The target was a metal-dependent protein hydrolase from flowering plants (Mesangiospermae).

Target sequence: LWQWKLHLFELEQELKTDPLTKYVLYEDERSKGWRVQAVSVAPDRFESRKALPEKWRGMRDDELSKETGIPGCVFIHMSGFIGGNKTYEGALEMARAALKC

Starting nanobody (VHH) sequence: QVQLQESGGGLVQAGGSLRVSCAASGRSAYNLSMAWFRQAPGKEREFLAAMTLQGLTKYGDSVRGRFTISRDYAKNSVDLQLDGLRPEDTAVYYCAAANRSRPLTSESDYDYWGQGTQVTVSS

Predicted starting complex, target first:
């Protein structure tokens, strides 16, 4: 699961591009829900390139869905590192909304 | 401040399995590397496994292949799946945490500790 992150950093180094990717989306095997995960500035750092918005952090379920205006939200981790939605479409909307903040 | 709460310990027959969990809470519980240690009576604490917030892992040599660490981000918890248990795995299992980006293996690297959960493996 996290190995795709190592591949992303390796490609960015090989291509000598600026690190532009802010979020990745994937299906969580346990819940079958979808995750929005912030890409870190480097493989061994806590710091996200663009953490999920502070105003959503620590919120869950219906309260989060009301705050974001996006149906199906499950949570935003208090670090802003990762969030969840029941559907792919919802997770994509969360990522798009987070980019505008 | 970070509070750690372990759960899932108990009595199990040799060859059996248990899952222990550690939930982190508190105002500093957002960028944690989390680890499991154990301590049998009269022995030093032994490193078992660690996982960073980003998912990087490290395992102690004695448990490699038998124990698996995983995270549940929705619950802000870390689990240790204990498979192929033996009587010598009997110990108190401790959760530890630090605001670090690497899966560190020394108990002195960790600032926050739970109270432990007893795992007892009968023969």

The site consisted mostly of target loops, including Asp44 to Phe46, His77 to Ser79, and Phe81, with Phe75 and Ile82 on strands and Trp2 and Lys5 in helical structure. Numbering is sequential along each chain and follows no antibody scheme.

Initially, the binder's Tyr30 (CDR1) rested against target Met78 and Ser79, its Leu53 and Gln54 (CDR2) against Phe81, and its Ser101 (CDR3) against Phe46. Its framework Tyr73 lay among target Phe75, His77, Phe81 and Ile82. All structures were computer models, and effects on binding were predicted from them rather than measured.

## Mutant 1: A29I and N99E

Together, A29I and N99E came out far behind the starting design in the prediction. Binder Ala29 (CDR1) had grazed target Met78, while Asn99 (CDR3) had no consistent partner. The mutant could not be placed reliably, leaving the cause open.

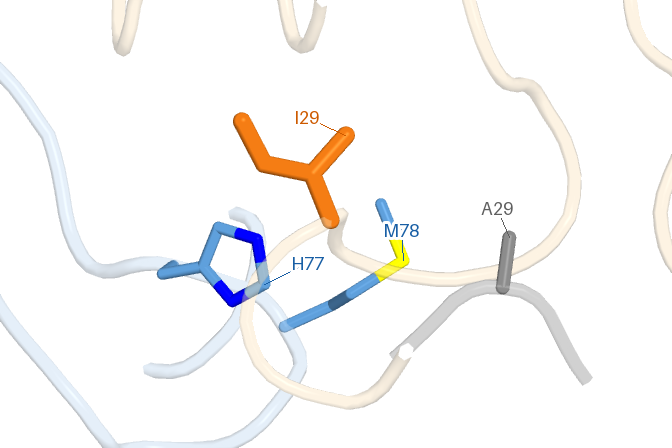
A29I overlaid on the earlier pose, with the old side chain gray, the new one orange, and target His77 and Met78 blue. The close-ups each come from a single predicted structure, whose polar contacts are dashed; only those that persist from model to model count as bonds in the text.

## Mutant 2: L53A and L56I

The CDR2 substitutions L53A and L56I were predicted to destabilize the complex. Binder Leu53 had leaned on target Phe81, whereas Leu56 lacked a steady contact. Shortening Leu53 plausibly removed hydrophobic packing, but no dependable pose emerged and neither change was tested alone.

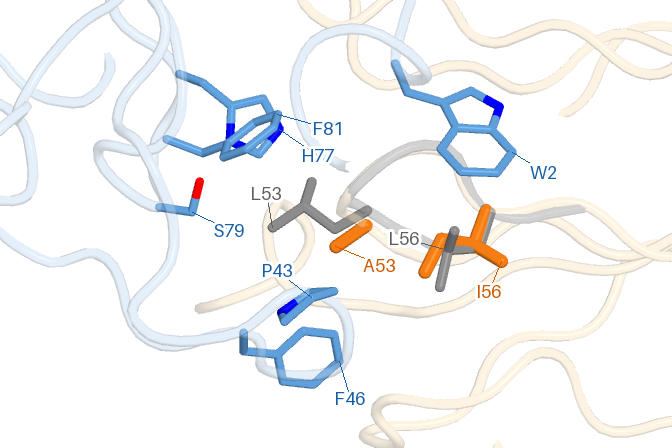
L53A and L56I overlaid on the earlier pose, with target residues including Trp2, Phe46 and Phe81.

## Mutant 3: A29Y and G55D

Combining A29Y with G55D was computed to be unfavorable. Tyrosine added bulk near target Met78, and aspartate replaced a flexible CDR2 glycine that had no regular partner. Either could have mattered, since the mutant's placement was uncertain.

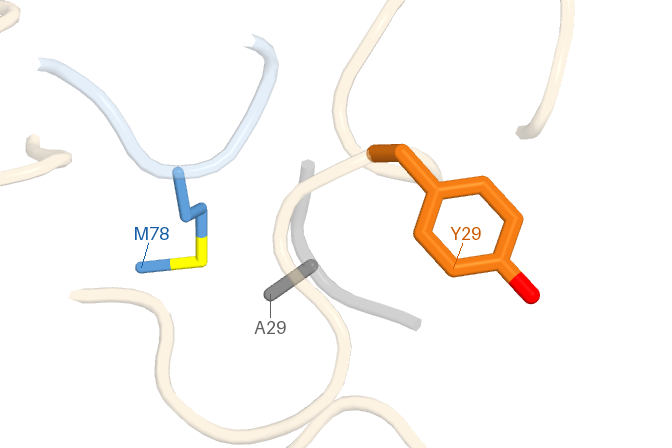
A29Y overlaid on the earlier pose beside target Met78.

## Mutant 4: S28D, Y30G and S101A

S28D, Y30G and S101A were jointly predicted to stabilize the complex, and this mutant became the current lead. Binder position 28 stayed out of contact. Gly30 gave up the tyrosine's packing and only brushed target His77, Met78 and Ser79. Ala101 kept serine's contact with target Phe46, and its methyl group may suit an aromatic ring better than a hydroxyl does, although no single substitution could be credited.

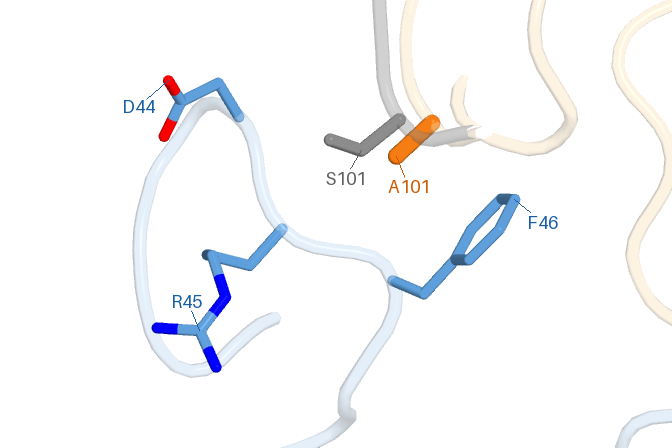
S101A with target Asp44, Arg45 and Phe46.

## Mutant 5: L104Y

L104Y was superior by the score and joined the current lead. Neither leucine nor tyrosine at this CDR3 position touched the target consistently, so the contacts did not explain the gain.

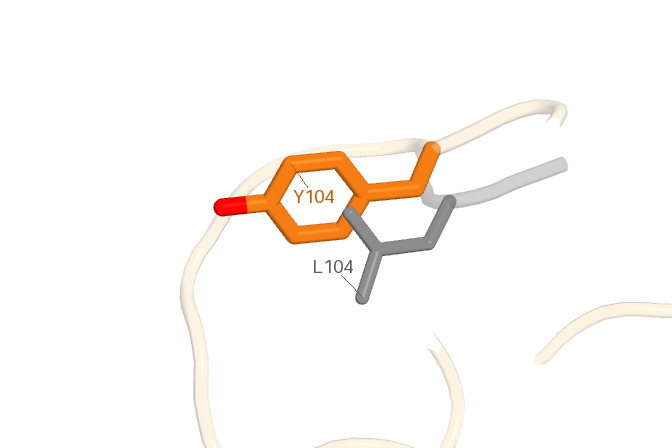
L104Y, with no target residue near enough to draw.

## Mutant 6: G26D, G55S and A101H

The combination of G26D, G55S and A101H was predicted to be severely damaging. Binder position 26 lost its faint contact with target Met78, and position 55 brushed target Leu1 instead of Trp2. Binder Ala101 had by now rested against target Arg45 and Phe46, but histidine kept only Phe46. Its ring may have fitted poorly, though the other changes could have contributed.

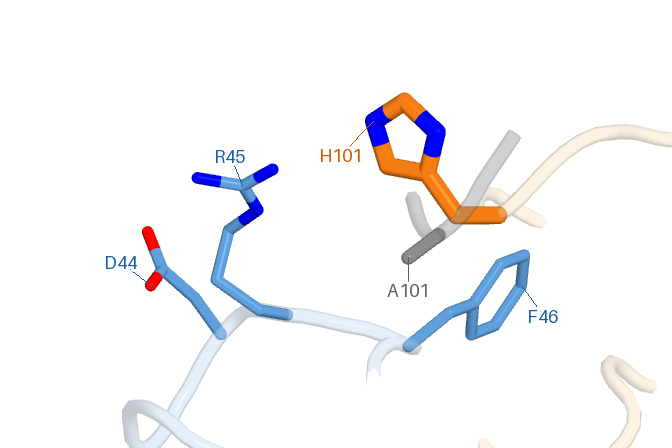
A101H with target Asp44, Arg45 and Phe46.

## Mutant 7: A98V and D109E

With A98V and D109E, the binder came out ahead in the prediction, and both CDR3 substitutions were carried forward. Val98 just reached target Phe46, which alanine had not, while position 109 remained without a partner. Binder Gln54 lost packing it had been making against Phe46. Extra hydrophobic surface near that ring may have helped, but the contacts offered little explanation.

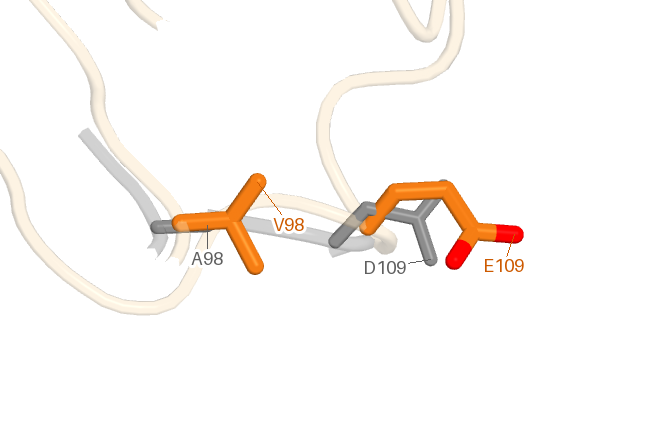
A98V and D109E, with no target residue within drawing range.

## Mutant 8: R100F

By the score, R100F was inferior to the current lead. Arginine and phenylalanine at this CDR3 position both merely skimmed target Phe46, so the new ring earned no real aromatic packing. Binder Asn76 gained contact with target Met78, which did not account for the decline.

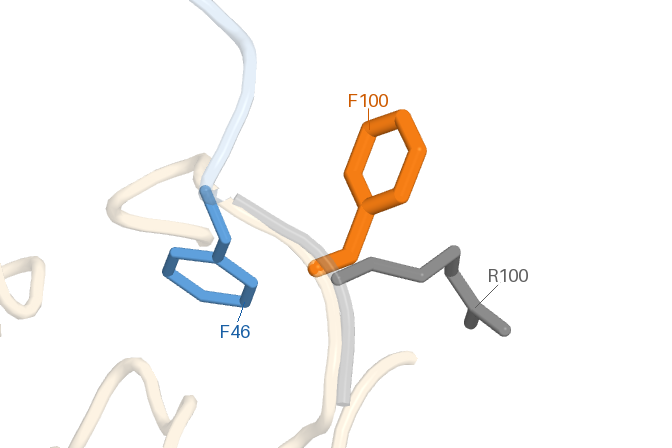
R100F beside target Phe46.

## Mutant 9: G55V and R100F

Pairing G55V with R100F was predicted to destabilize the complex greatly. Binder Gly55 had lightly touched target Trp2, and the mutant had no trustworthy pose. Since R100F alone cost less, valine appeared to add harm, perhaps because a branched side chain restricted the CDR2 backbone.

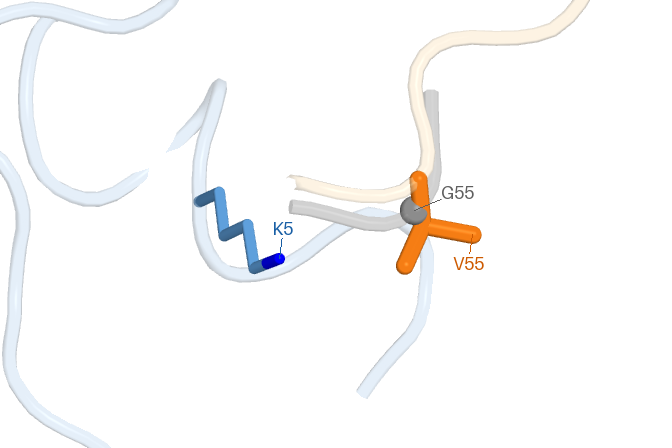
G55V overlaid on the earlier pose near target Lys5.

## Mutant 10: S33D

S33D was computed to be strongly unfavorable. Binder Ser33 in CDR1 had made glancing contact with target Phe46, and aspartate held none. A carboxylate is costly to shield from water and may have been ill suited to this aromatic neighborhood.

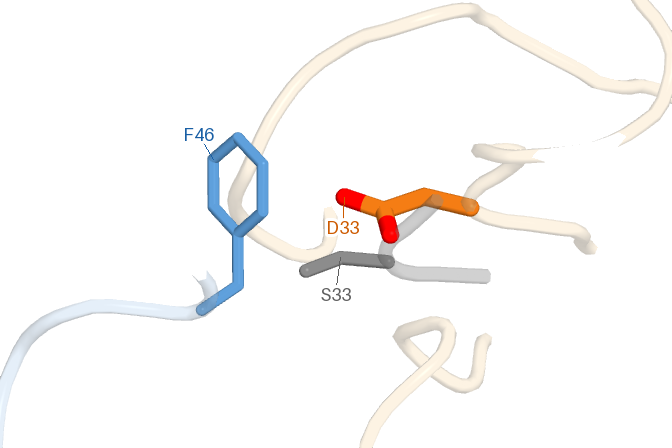
S33D beside target Phe46.

## Mutant 11: A29L and N31V

The CDR1 pair A29L and N31V fell far behind in the prediction. Binder Leu29 grazed target His77 instead of Met78, while Val31 retained asparagine's packing against target Phe46. Binder Gln54 regained Phe46, but the binder's Tyr73 and Ala101 lost target His77 and Arg45, respectively. These scattered changes suggested a shift in how the binder sat.

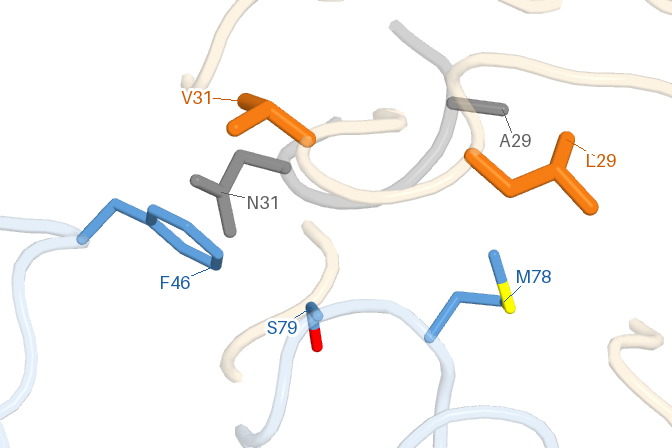
N31V and A29L with target Phe46, Met78 and Ser79.

## Mutant 12: L32N and G55S

L32N with G55S was predicted to be highly damaging. Binder position 32 still brushed target Phe46, and position 55 lost its light touch on target Trp2. Binder Asn76 gained target Met78, and binder Arg19 no longer sat near the like-charged target Arg30. These contacts did not explain the loss, which might have reflected altered loop shapes.

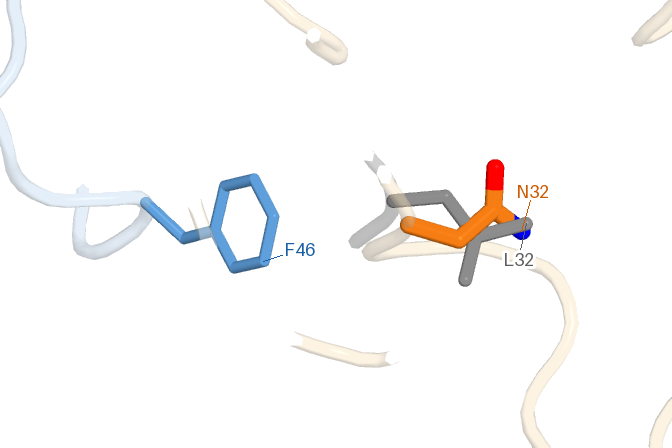
L32N beside target Phe46.

## Mutant 13: R100F and A101G

R100F plus A101G was far inferior by the score. Neither new residue held a contact, whereas Ala101 had nestled against target Asp44, Arg45 and Phe46. Binder Asn31 and Leu53 also lost Phe46, while binder Gln54 gained it but lost a hydrogen bond to the Arg45 backbone. The milder result for R100F alone implied that alanine's methyl group mattered, for packing or for loop rigidity.

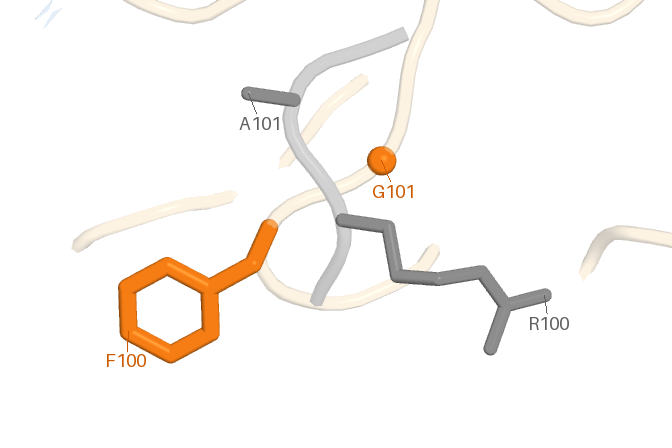
A101G and R100F, with the old binder overlaid on the new pose and no target residue near enough to draw.

## Mutant 14: N99T

N99T was predicted to be tolerated, with about the same result as the current lead, and was not kept. Both small polar side chains only skirted target Phe46, consistent with a peripheral role.

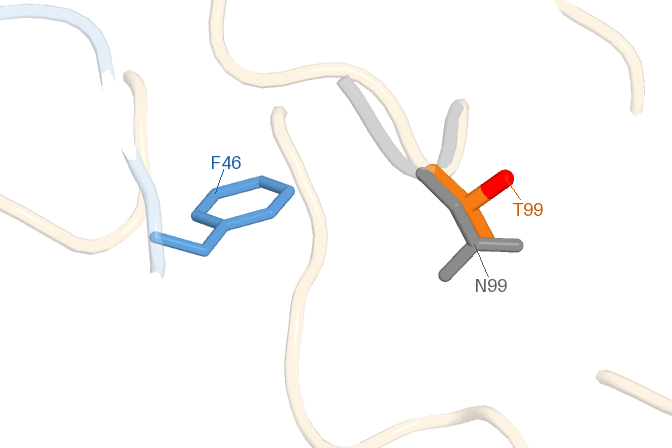
N99T beside target Phe46.

## Mutant 15: A29M

On its own, A29M was computed to be very unfavorable. Methionine, like alanine, scarcely reached target Met78, so contacts gave no clear cause. Isoleucine, tyrosine and leucine here had also appeared in losing mutants, suggesting little room for bulk.

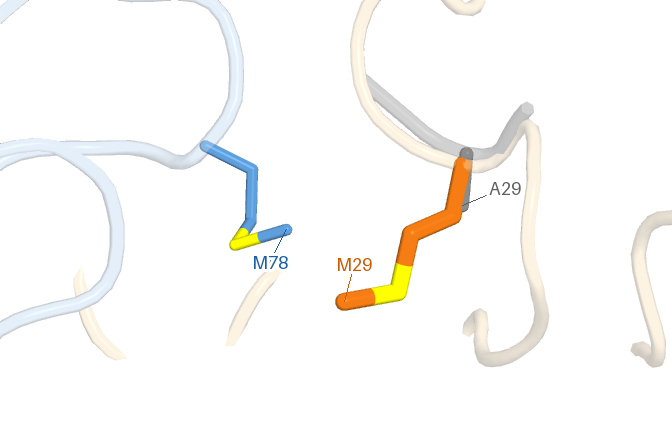
A29M beside target Met78.

## Mutant 16: R100Q

R100Q came out roughly level in the prediction, leaving the current lead unchanged. Glutamine kept arginine's marginal contact with target Phe46. Taken with R100F, this suggested that a flexible polar side chain mattered more here than positive charge.

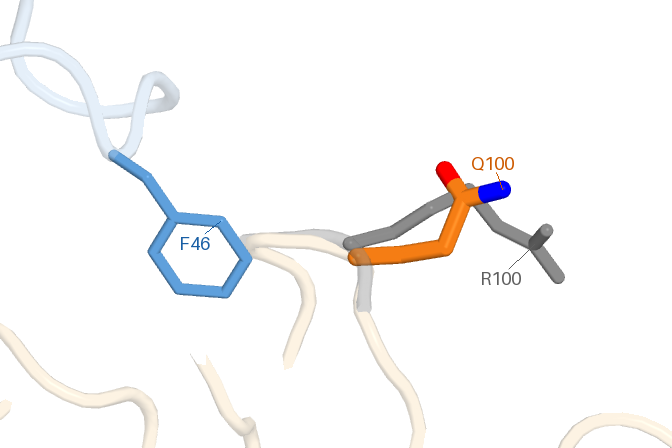
R100Q beside target Phe46.

## What the predictions favored

The best design was mutant 7, carrying S28D, Y30G, A98V, S101A, L104Y and D109E. It came out far ahead of the start in the prediction, and its interface was modelled with moderate confidence.

Final sequence: QVQLQESGGGLVQAGGSLRVSCAASGRDAGNLSMAWFRQAPGKEREFLAAMTLQGLTKYGDSVRGRFTISRDYAKNSVDLQLDGLRPEDTAVYYCAAVNRARPYTSESEYDYWGQGTQVTVSS

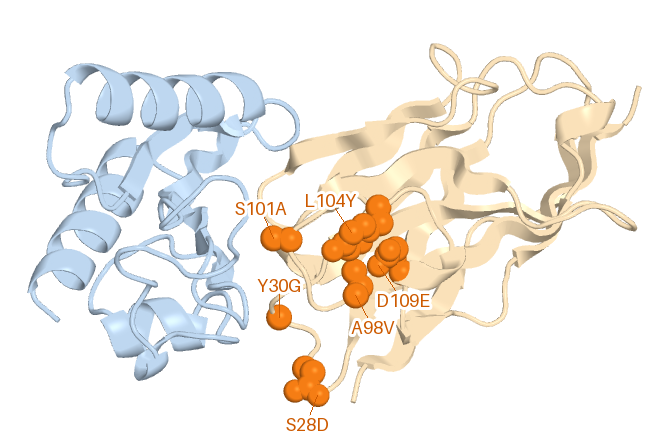
The whole final complex, with the target pale blue, the binder pale orange and side chains that differ from the start as orange spheres.

The predictions favored a binder that covered the target's aromatic residues. Binder Asn31, Leu53 and Ala101 surrounded target Phe46, binder Leu53 and Gln54 covered target Phe81, and binder Leu56 met target Trp2. The framework supplied aromatic Tyr73 against target Phe75, His77, Phe81 and Ile82. Hydrogen bonds joined binder Gln54 to target Lys5 and the Arg45 backbone, the binder's Ala74 backbone to target Arg60, and binder Asn76 to target His77. Gln54 and the framework were never varied, including Arg19, which remained near the like-charged target Arg30.

In the binder's loops, the preferred choices were alanine at 29 and 101, serine at 33, glycine at 55, polar side chains at 99 and 100, and probably leucine at 53. The predictions argued against bulk at 29, aspartate at 33, valine at 55, phenylalanine at 100, and glycine or possibly histidine at 101.